Designing a minibinder against a bacterial N-acetyltransferase domain-containing protein

Target sequence: MKIRRANEKDMEGINCLLCQVLAVHHEGRPDLFQKDTKKYTDEELRALLGKDKRPVFVAVDEKEQVMGYAFCIFQQHIGDNILTDIRTLYIDDLCVDEHCRGQQIGRSLYDFVLDFAKKQHCYNVTLNVWACNEGALRFYERCGLVPQKIGMETILTG

Starting binder sequence: SNERKVLLPEYYDEEDDATYRVLMIGDRLYFFKKKGDGFVQFLNYFLEEEPSDDPAEYEAQADAAARRFLGIN

In silico complex, binder last:
Amino acid sequence: MKIRRANEKDMEGINCLLCQVLAVHHEGRPDLFQKDTKKYTDEELRALLGKDKRPVFVAVDEKEQVMGYAFCIFQQHIGDNILTDIRTLYIDDLCVDEHCRGQQIGRSLYDFVLDFAKKQHCYNVTLNVWACNEGALRFYERCGLVPQKIGMETILTG
Amino acid sequence: SNERKVLLPEYYDEEDDATYRVLMIGDRLYFFKKKGDGFVQFLNYFLEEEPSDDPAEYEAQADAAARRFLGIN
């Protein structure tokens, strides 16, 4: 297994994992997430992979098959009236193929992203976890993350 | 080198509906977005490539990195 920057050859594998993540979120919140849809068109994903402001990393096996990914976004609030100008690397989505679990791929991806963030002189690495995804929450807690903020909801229909 | 280099003086991105400027100082890229009559910095970025003894080669790498960052081909 190796971890590298994603490129166009990885799109099929990335789409497969994006479908797995959508299925998990739909199962937990079918009121919020559709099923059997595509998060990105091929054109959108290709454009996203071409922009380093949103770096994407993949974990691949010896046959260059995608085992996991991490979608990241650089953030900074320069000149904001109340926020400091710290550098943040935001993990928008980190996923491991369901057939590859138990091989420490998720931890390896996370550690790679941390190292990348350190090389970019980031102050922190942040992410959001859907409350219904308890597995992801436990994973990040084991990685040492703590709550930064909490999103709250009340549903008004029924 | 601490010399300021203008890599992209003004670039309109139709997708973002925003106009960008990119400067280089040393191993850093400074990204600005047009706001009114001026430009406001919104991000800096550290070049992944090690500095070259050839300043023109390093500037070319920085220009390529700035373009990749914004998705310019």
């Amino acid at each position: 297994m190796k971890i590298r920057r994603a490129n166009e050859k990885d799109m099929e594998g990335i789409n497969c994992l994006l479908c797995q993540v959508l299925a998990v979120h739909h199962e937990g919140r079918p009121d919020l997430f559709q099923k059997d849809t595509k998060k990105y068109t091929d054109e959108e994903l290709r454009a996203l992979l071409g922009k380093d402001k949103r770096p994407v990393f993949v974990a691949v096996d010896e046959k260059e098959q995608v085992m996991g990914y991490a979608f990241c976004i650089f953030q900074q609030h320069i000149g904001d009236n109340i926020l400091t100008d710290i550098r943040t690397l935001y993990i928008d989505d980190l996923c491991v193929d369901e057939h590859c679990r138990g091989q420490q791929i998720g931890r390896s991806l996370y550690d790679f992203v941390l190292d990348f963030a350190k090389k970019q002189h980031c102050y922190n690495v942040t992410l959001n976890v859907w409350a219904c995804n308890e597995g992801a929450l436990r994973f990040y807690e084991r990685c040492g993350l703590v709550p930064q903020k909490i999103g709250m909801e009340t549903i008004l229909t029924g | 080198s601490n010399e300021r280099k203008v890599l992209l003086p003004e670039y309109y991105d139709e997708e973002d509906d925003a106009t960008y400027r990119v400067l280089m100082i040393g191993d850093r890229l400074y990204f600005f977005k047009k706001k009114g009559d001026g430009f406001v910095q919104f991000l800096n970025y550290f070049l992944e490539e090690e500095p070259s003894d050839d300043p023109a080669e390093y500037e070319a790498q920085a220009d390529a990195a700035a373009r990749r960052f914004l998705g310019i081909n």

The site on the target combines helix residues (L49, G50, F116, K119, Q120), strand residues (R5, F74, Q75, R87) and loop residues (K51, D52, K53, Q76, I78, H121). The starting binder meets it with its fifth strand, its helix and the acidic loop residues E15, D16 and E48. All structures and effects on binding described here are computed, not measured.

Each round makes one replacement in the current lead, which is the best design so far and at first is the starting binder.

1. Q: What does F69E do in the binder's helix? A: It is predicted to impair binding. Binder F69 rests against target D52 and K53, and its backbone hydrogen-bonds to that of K53. With glutamate, the binder cannot be placed reliably on the target. Losing the ring and bringing a negative charge near D52 are both plausible causes.

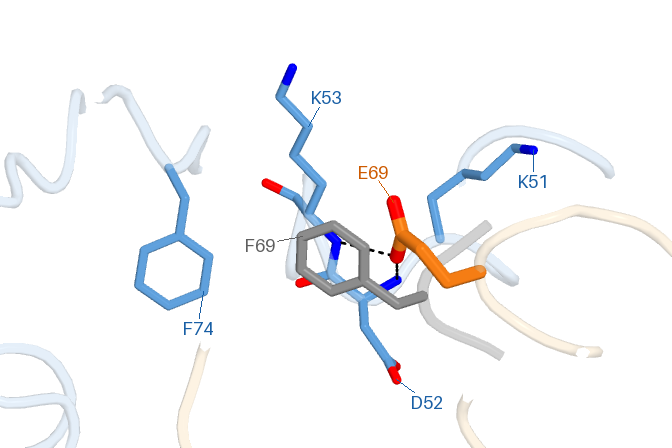
F69E is shown with the old side chain in gray, the new one in orange, and target K51, D52, K53 and F74 in blue. Each close-up shows one of several predicted models, with close polar atoms joined by dashes; only those that persist from model to model count as bonds in the text.

2. Q: How does L8I, in a binder loop, fare? A: Predicted affinity is essentially unchanged. Neither leucine nor its isomer makes lasting contact with the target, which probably explains the indifference. The binder keeps L8.

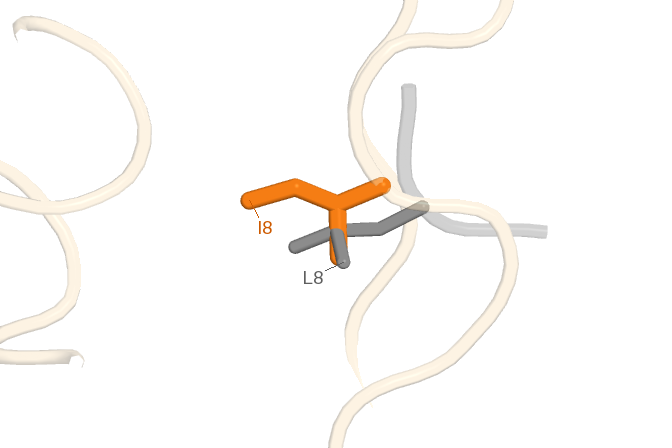
L8I is shown, with no target residue near enough to draw.

3. Q: What follows from L43Q in the fifth strand? A: The modelled interface improves greatly, and this variant becomes the current lead. Leucine lies against target F74, whereas glutamine only grazes F74, Q75, Q76, I78 and R87. Binder N44 now settles against target Q76 and gives up a hydrogen bond to R87, and the salt bridge from binder D16 to target K53 disappears. A polar side chain may suit this partly polar patch and let its neighbor fit more closely.

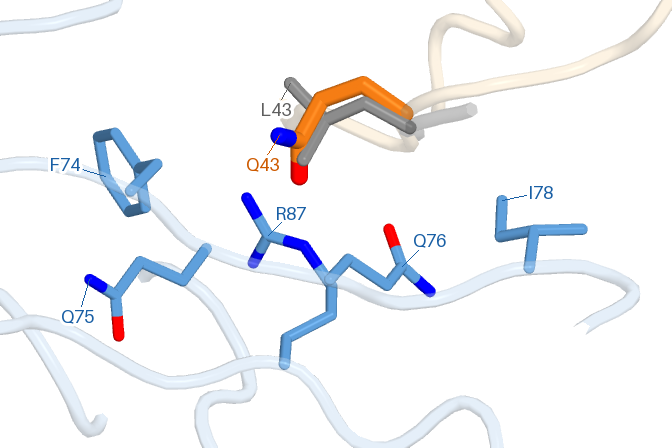
L43Q is shown among target F74, Q75, Q76, I78 and R87.

4. Q: What happens with F46G, farther along that strand? A: Predicted affinity falls sharply. The phenylalanine presses against target R87, Q120 and H121, while glycine retains only the backbone hydrogen bond to Q120. Binder N44 loses its hold on target Q76, and binder R28 approaches the like-charged target R87. New links from binder D16 to target K53 and from R28 to the Q120 backbone apparently cannot make up for the missing side chain.

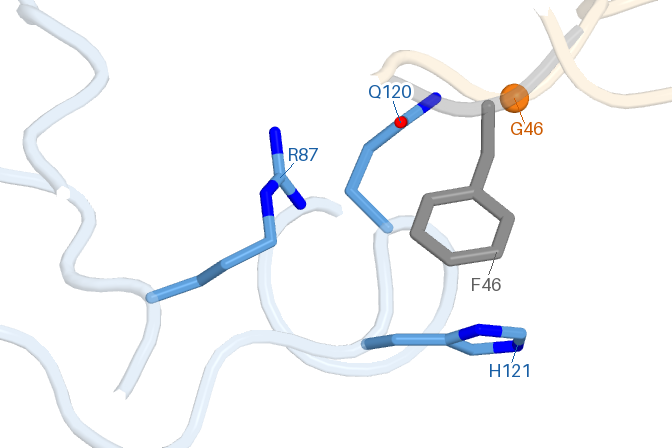
F46G appears beside target R87, Q120 and H121.

5. Q: What is the effect of N44K, also in the fifth strand? A: The predicted effect is negative. Lysine preserves the backbone hydrogen bonds to target Q76 and R87 but lacks asparagine's close fit against Q76. That loss, perhaps with the positive charge near R87, seems to outweigh a new hydrogen bond from binder Q43 to Q76.

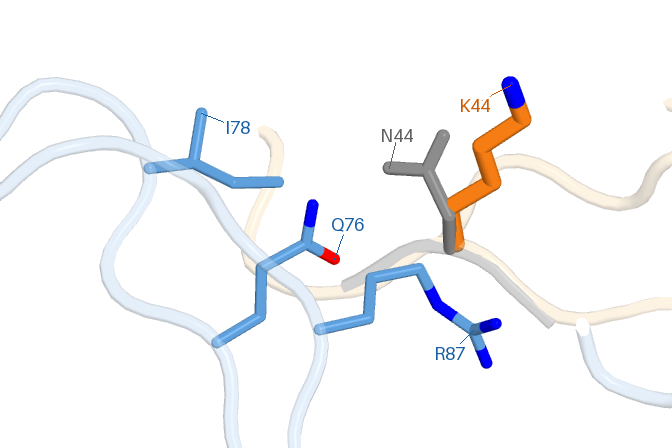
N44K is drawn with target Q76, I78 and R87.

6. Q: How does F46L compare with the current lead? A: It is expected to hurt badly. Leucine still contacts target Q120 and H121 and keeps the backbone bond to Q120, but it no longer reaches R87. As with glycine, binder R28 sits near R87 and binder N44 stops packing against target Q76. Hydrophobic character alone appears insufficient here.

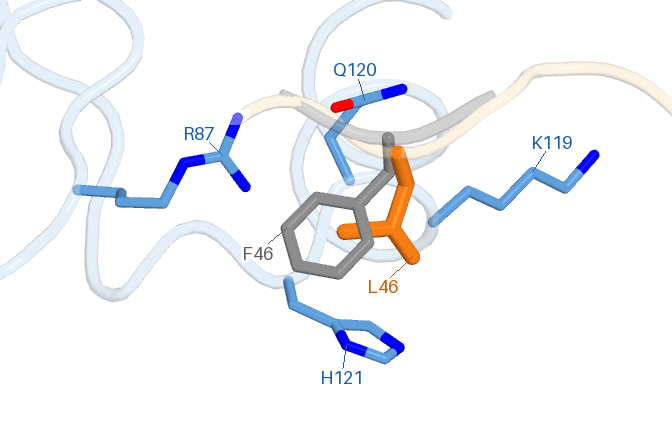
F46L is shown near target R87, K119, Q120 and H121.

7. Q: What does F46N do at the same position? A: Predicted affinity rises, and the current lead now carries L43Q+F46N. Asparagine hydrogen-bonds to target R87 where the ring packed against it, and it keeps the contact with H121 and the backbone bond to Q120. Binder Q43 gains a hydrogen bond to target Q76, and binder E48 meets target F116. The salt bridge from binder E15 to target K51 goes, as does the backbone bond from binder N44 to R87. Binder R28 nears R87 here too, so that pairing alone is unlikely to explain rounds 4 and 6; engaging R87 from position 46 may be the difference.

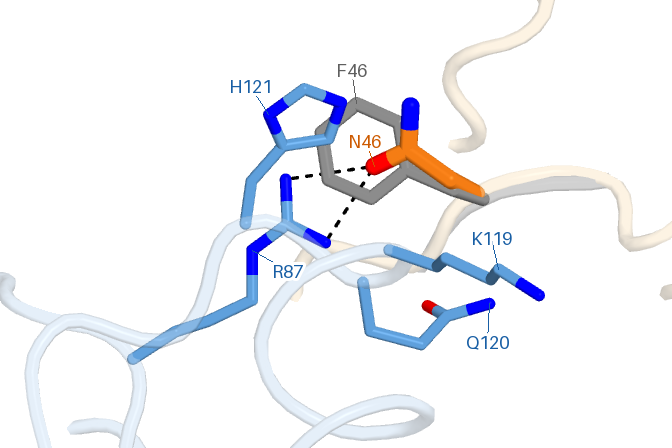
F46N is shown near target R87, K119, Q120 and H121.

8. Q: What comes of N44H in the fifth strand? A: The modelled interface deteriorates markedly. Both the packing and the backbone hydrogen bond of this position shift from target Q76 to R87. Binder Q43 loses its bond to Q76, and binder N46 its bond to R87, suggesting that the ring disturbs the strand's fit. Salt bridges from binder E15 and D16 to target K51 and K53 return without rescuing it.

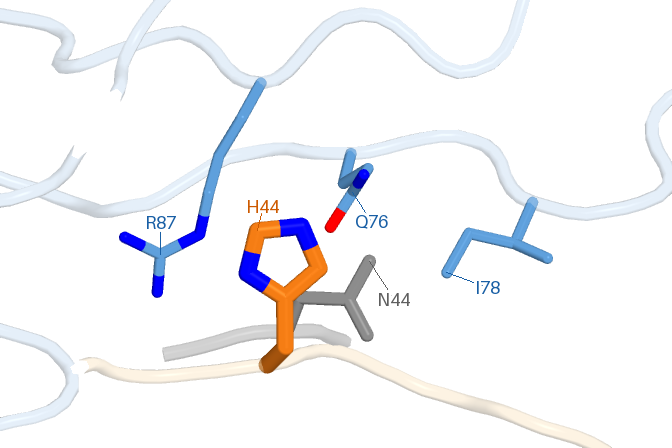
N44H appears with target Q76, I78 and R87.

9. Q: How does the helix replacement F69E fare on top of L43Q+F46N? A: The predicted effect is strongly negative. The current lead sets F69 against target D52 and K53, and the glutamate variant again has no dependable bound arrangement. The altered strand seems not to have removed the need for this helix contact.

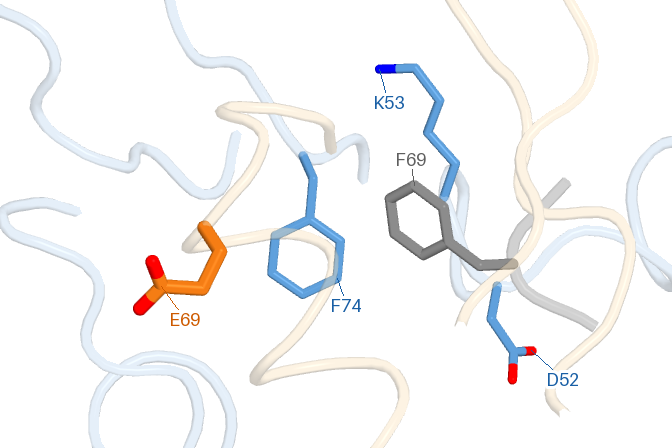
The F69E variant is laid onto the earlier design's pose, beside target D52, K53 and F74.

10. Q: What does Y45H do in the fifth strand? A: It is predicted to impair binding severely. Like tyrosine, histidine lies against target F74 and Q120, and it adds contact with R87 and hydrogen bonds to R87 and Q120. Binder Q43 and N44 also bond to R87, while Q43 loses its bond to target Q76 and N44 its packing there. The extra bonds may come at the price of a better fit on Q76.

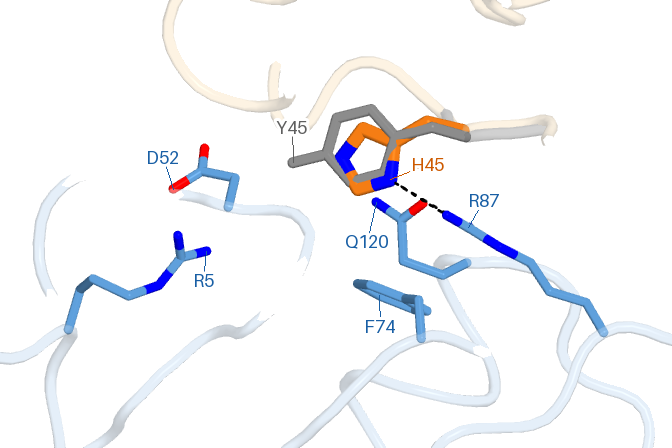
Y45H is drawn among target R5, D52, F74, R87 and Q120.

11. Q: What about N46D, which turns a strand amide into an acid? A: Predicted affinity falls. Aspartate converts the hydrogen bond with target R87 into a salt bridge, keeps the backbone bond to Q120, and hydrogen-bonds to H121 instead of packing against it. The cost of stripping water from a charged group may exceed what the salt bridge repays.

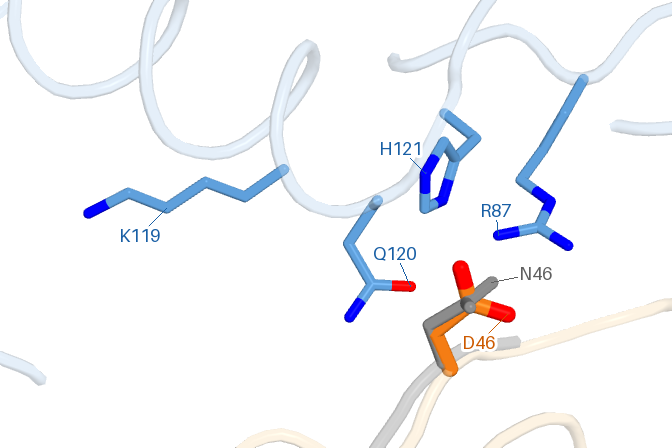
N46D is shown with target R87, K119, Q120 and H121.

12. Q: How does the strand respond to N44E? A: The predicted effect is about neutral, so N44 stays. Glutamate preserves both the backbone bond and the packing with target Q76, and adds packing and a salt bridge with R87. The retained fit on Q76 may be why it is tolerated, while the charge pair brings no evident net gain.

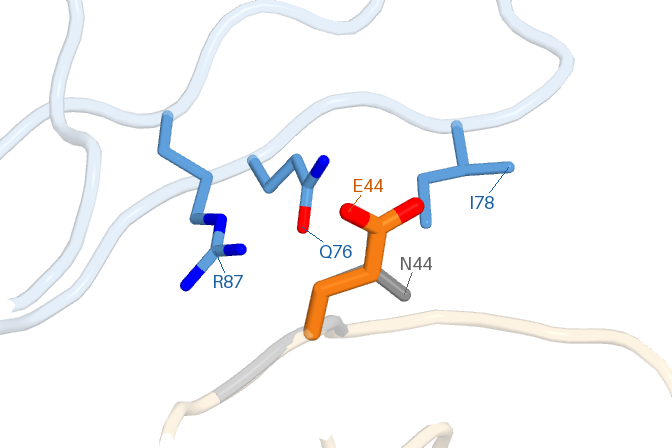
N44E appears beside target Q76, I78 and R87.

13. Q: What is the result of F69M in the helix? A: Predicted affinity drops steeply. The variant has no trustworthy placement on the target, so its contacts cannot be described. Methionine is hydrophobic but flexible, and it may be a poor substitute for a flat ring against target D52 and K53.

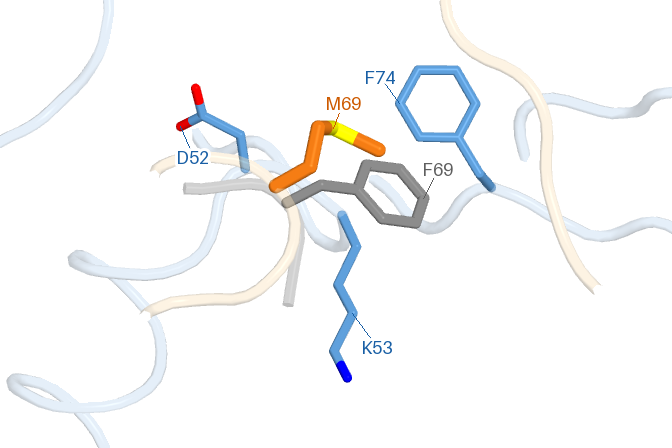
F69M is drawn with target D52, K53 and F74.

14. Q: And F69Y, which adds a hydroxyl to that ring? A: The modelled interface deteriorates greatly. Tyrosine keeps the contacts with target D52 and K53 and also reaches F74. Along the strand, however, binder Q43 loses its bond to target Q76, and binder N44 and N46 lose their packing against target Q76 and H121, respectively. Accommodating the hydroxyl may shift the binder enough to loosen the strand.

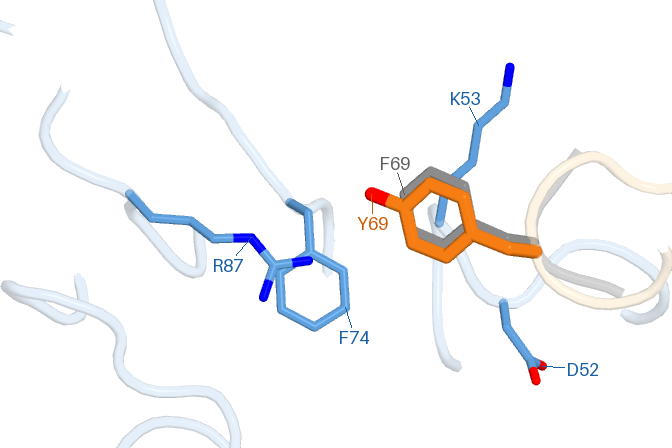
F69Y is shown near target D52, K53, F74 and R87.

15. Q: What does L70A do at the next helix position? A: It is expected to hurt considerably. Leucine and alanine alike only brush target K51. Binder E15 regains its salt bridge with K51, and binder R28 moves away from target R87, so the contacts do not explain the result. Leucine may instead support the binder's own fold.

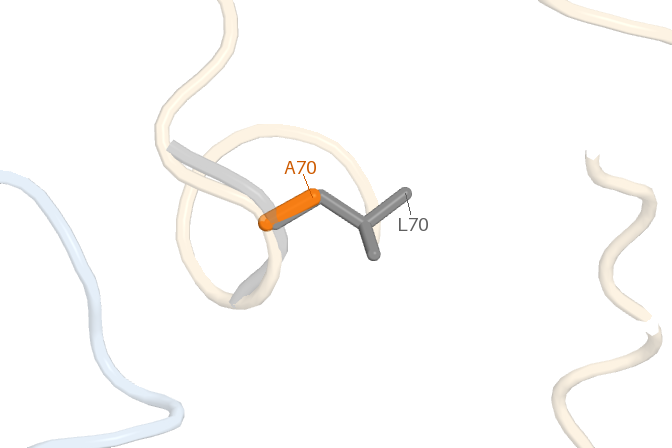
L70A appears with no target residue close enough to be drawn.

16. Q: What happens when N44G removes a strand side chain? A: The replacement is predicted to impair binding. Glycine keeps the backbone bond to target Q76 and adds one to R87, but the packing against Q76 is gone. Binder N46 also loses contact with target H121, while binder F69 gains contact with target F74. As with lysine and histidine here, a looser fit on Q76 is a likely contributor.

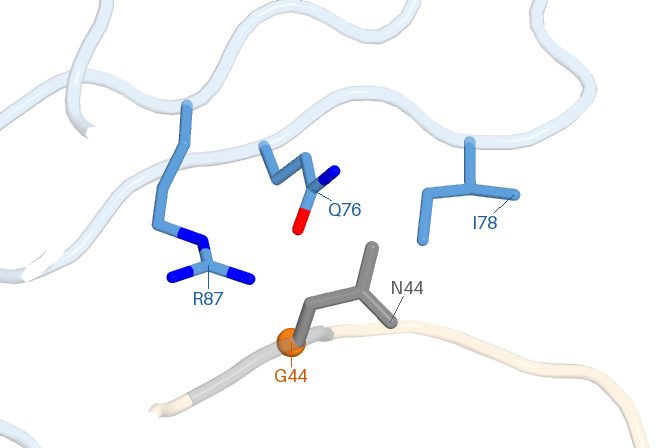
N44G is shown beside target Q76, I78 and R87.

17. Q: How does Y45F, which removes a hydroxyl in the fifth strand, fare? A: Predicted affinity falls a long way. Either ring rests against target F74 and Q120, so the local contacts offer no explanation. Elsewhere, binder N46 loses its packing against target H121, and binder E48 its packing against target F116. The hydroxyl may help position this stretch of the binder indirectly.

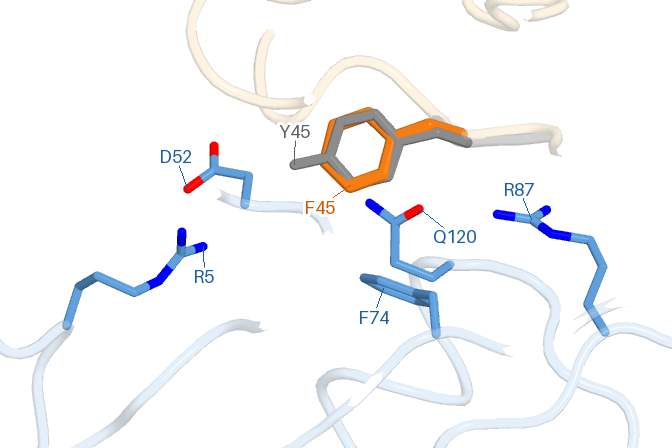
Y45F is drawn among target R5, D52, F74, R87 and Q120.

The best design overall carries L43Q+F46N. It is predicted to bind far better than the starting binder, and its interface is modelled with confidence.

Final binder sequence: SNERKVLLPEYYDEEDDATYRVLMIGDRLYFFKKKGDGFVQFQNYNLEEEPSDDPAEYEAQADAAARRFLGIN

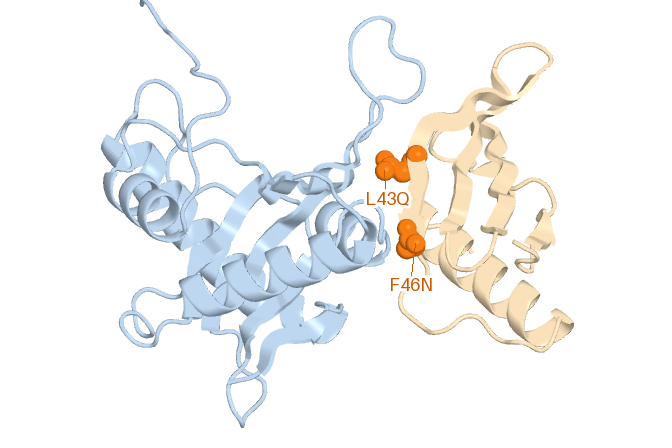
The whole final complex is shown with the target in pale blue, the binder in pale orange, and the side chains changed by L43Q+F46N as orange spheres.

Against this target, the predictions favor a largely polar binder strand spanning target I78, Q76, R87, Q120 and H121. Binder Q41 rests on I78, and glutamine at 43 hydrogen-bonds to Q76. Position 44 does best with a side chain that packs against Q76, as asparagine and glutamate do. Position 45 favors tyrosine, lying on target F74 and Q120, over histidine or phenylalanine. At 46, the preferred residue is neutral asparagine, which bonds to R87 while resting against H121.

Beyond the strand, the predictions favor keeping binder F69 against target D52 and K53, with L70 beside it. Binder E48 forms a salt bridge with target R5 and touches F116, and binder R68 pairs with target D52 and contacts L49 and G50, although no round tests a replacement at either position.

The predictions disfavor lysine, histidine or glycine at binder position 44; glycine, leucine or aspartate at 46; glutamate, methionine or tyrosine at 69; and alanine at 70. Added salt bridges to target R87, K51 or K53 are no guarantee of higher predicted affinity, and a close fit against Q76 and H121 appears to be the better guide.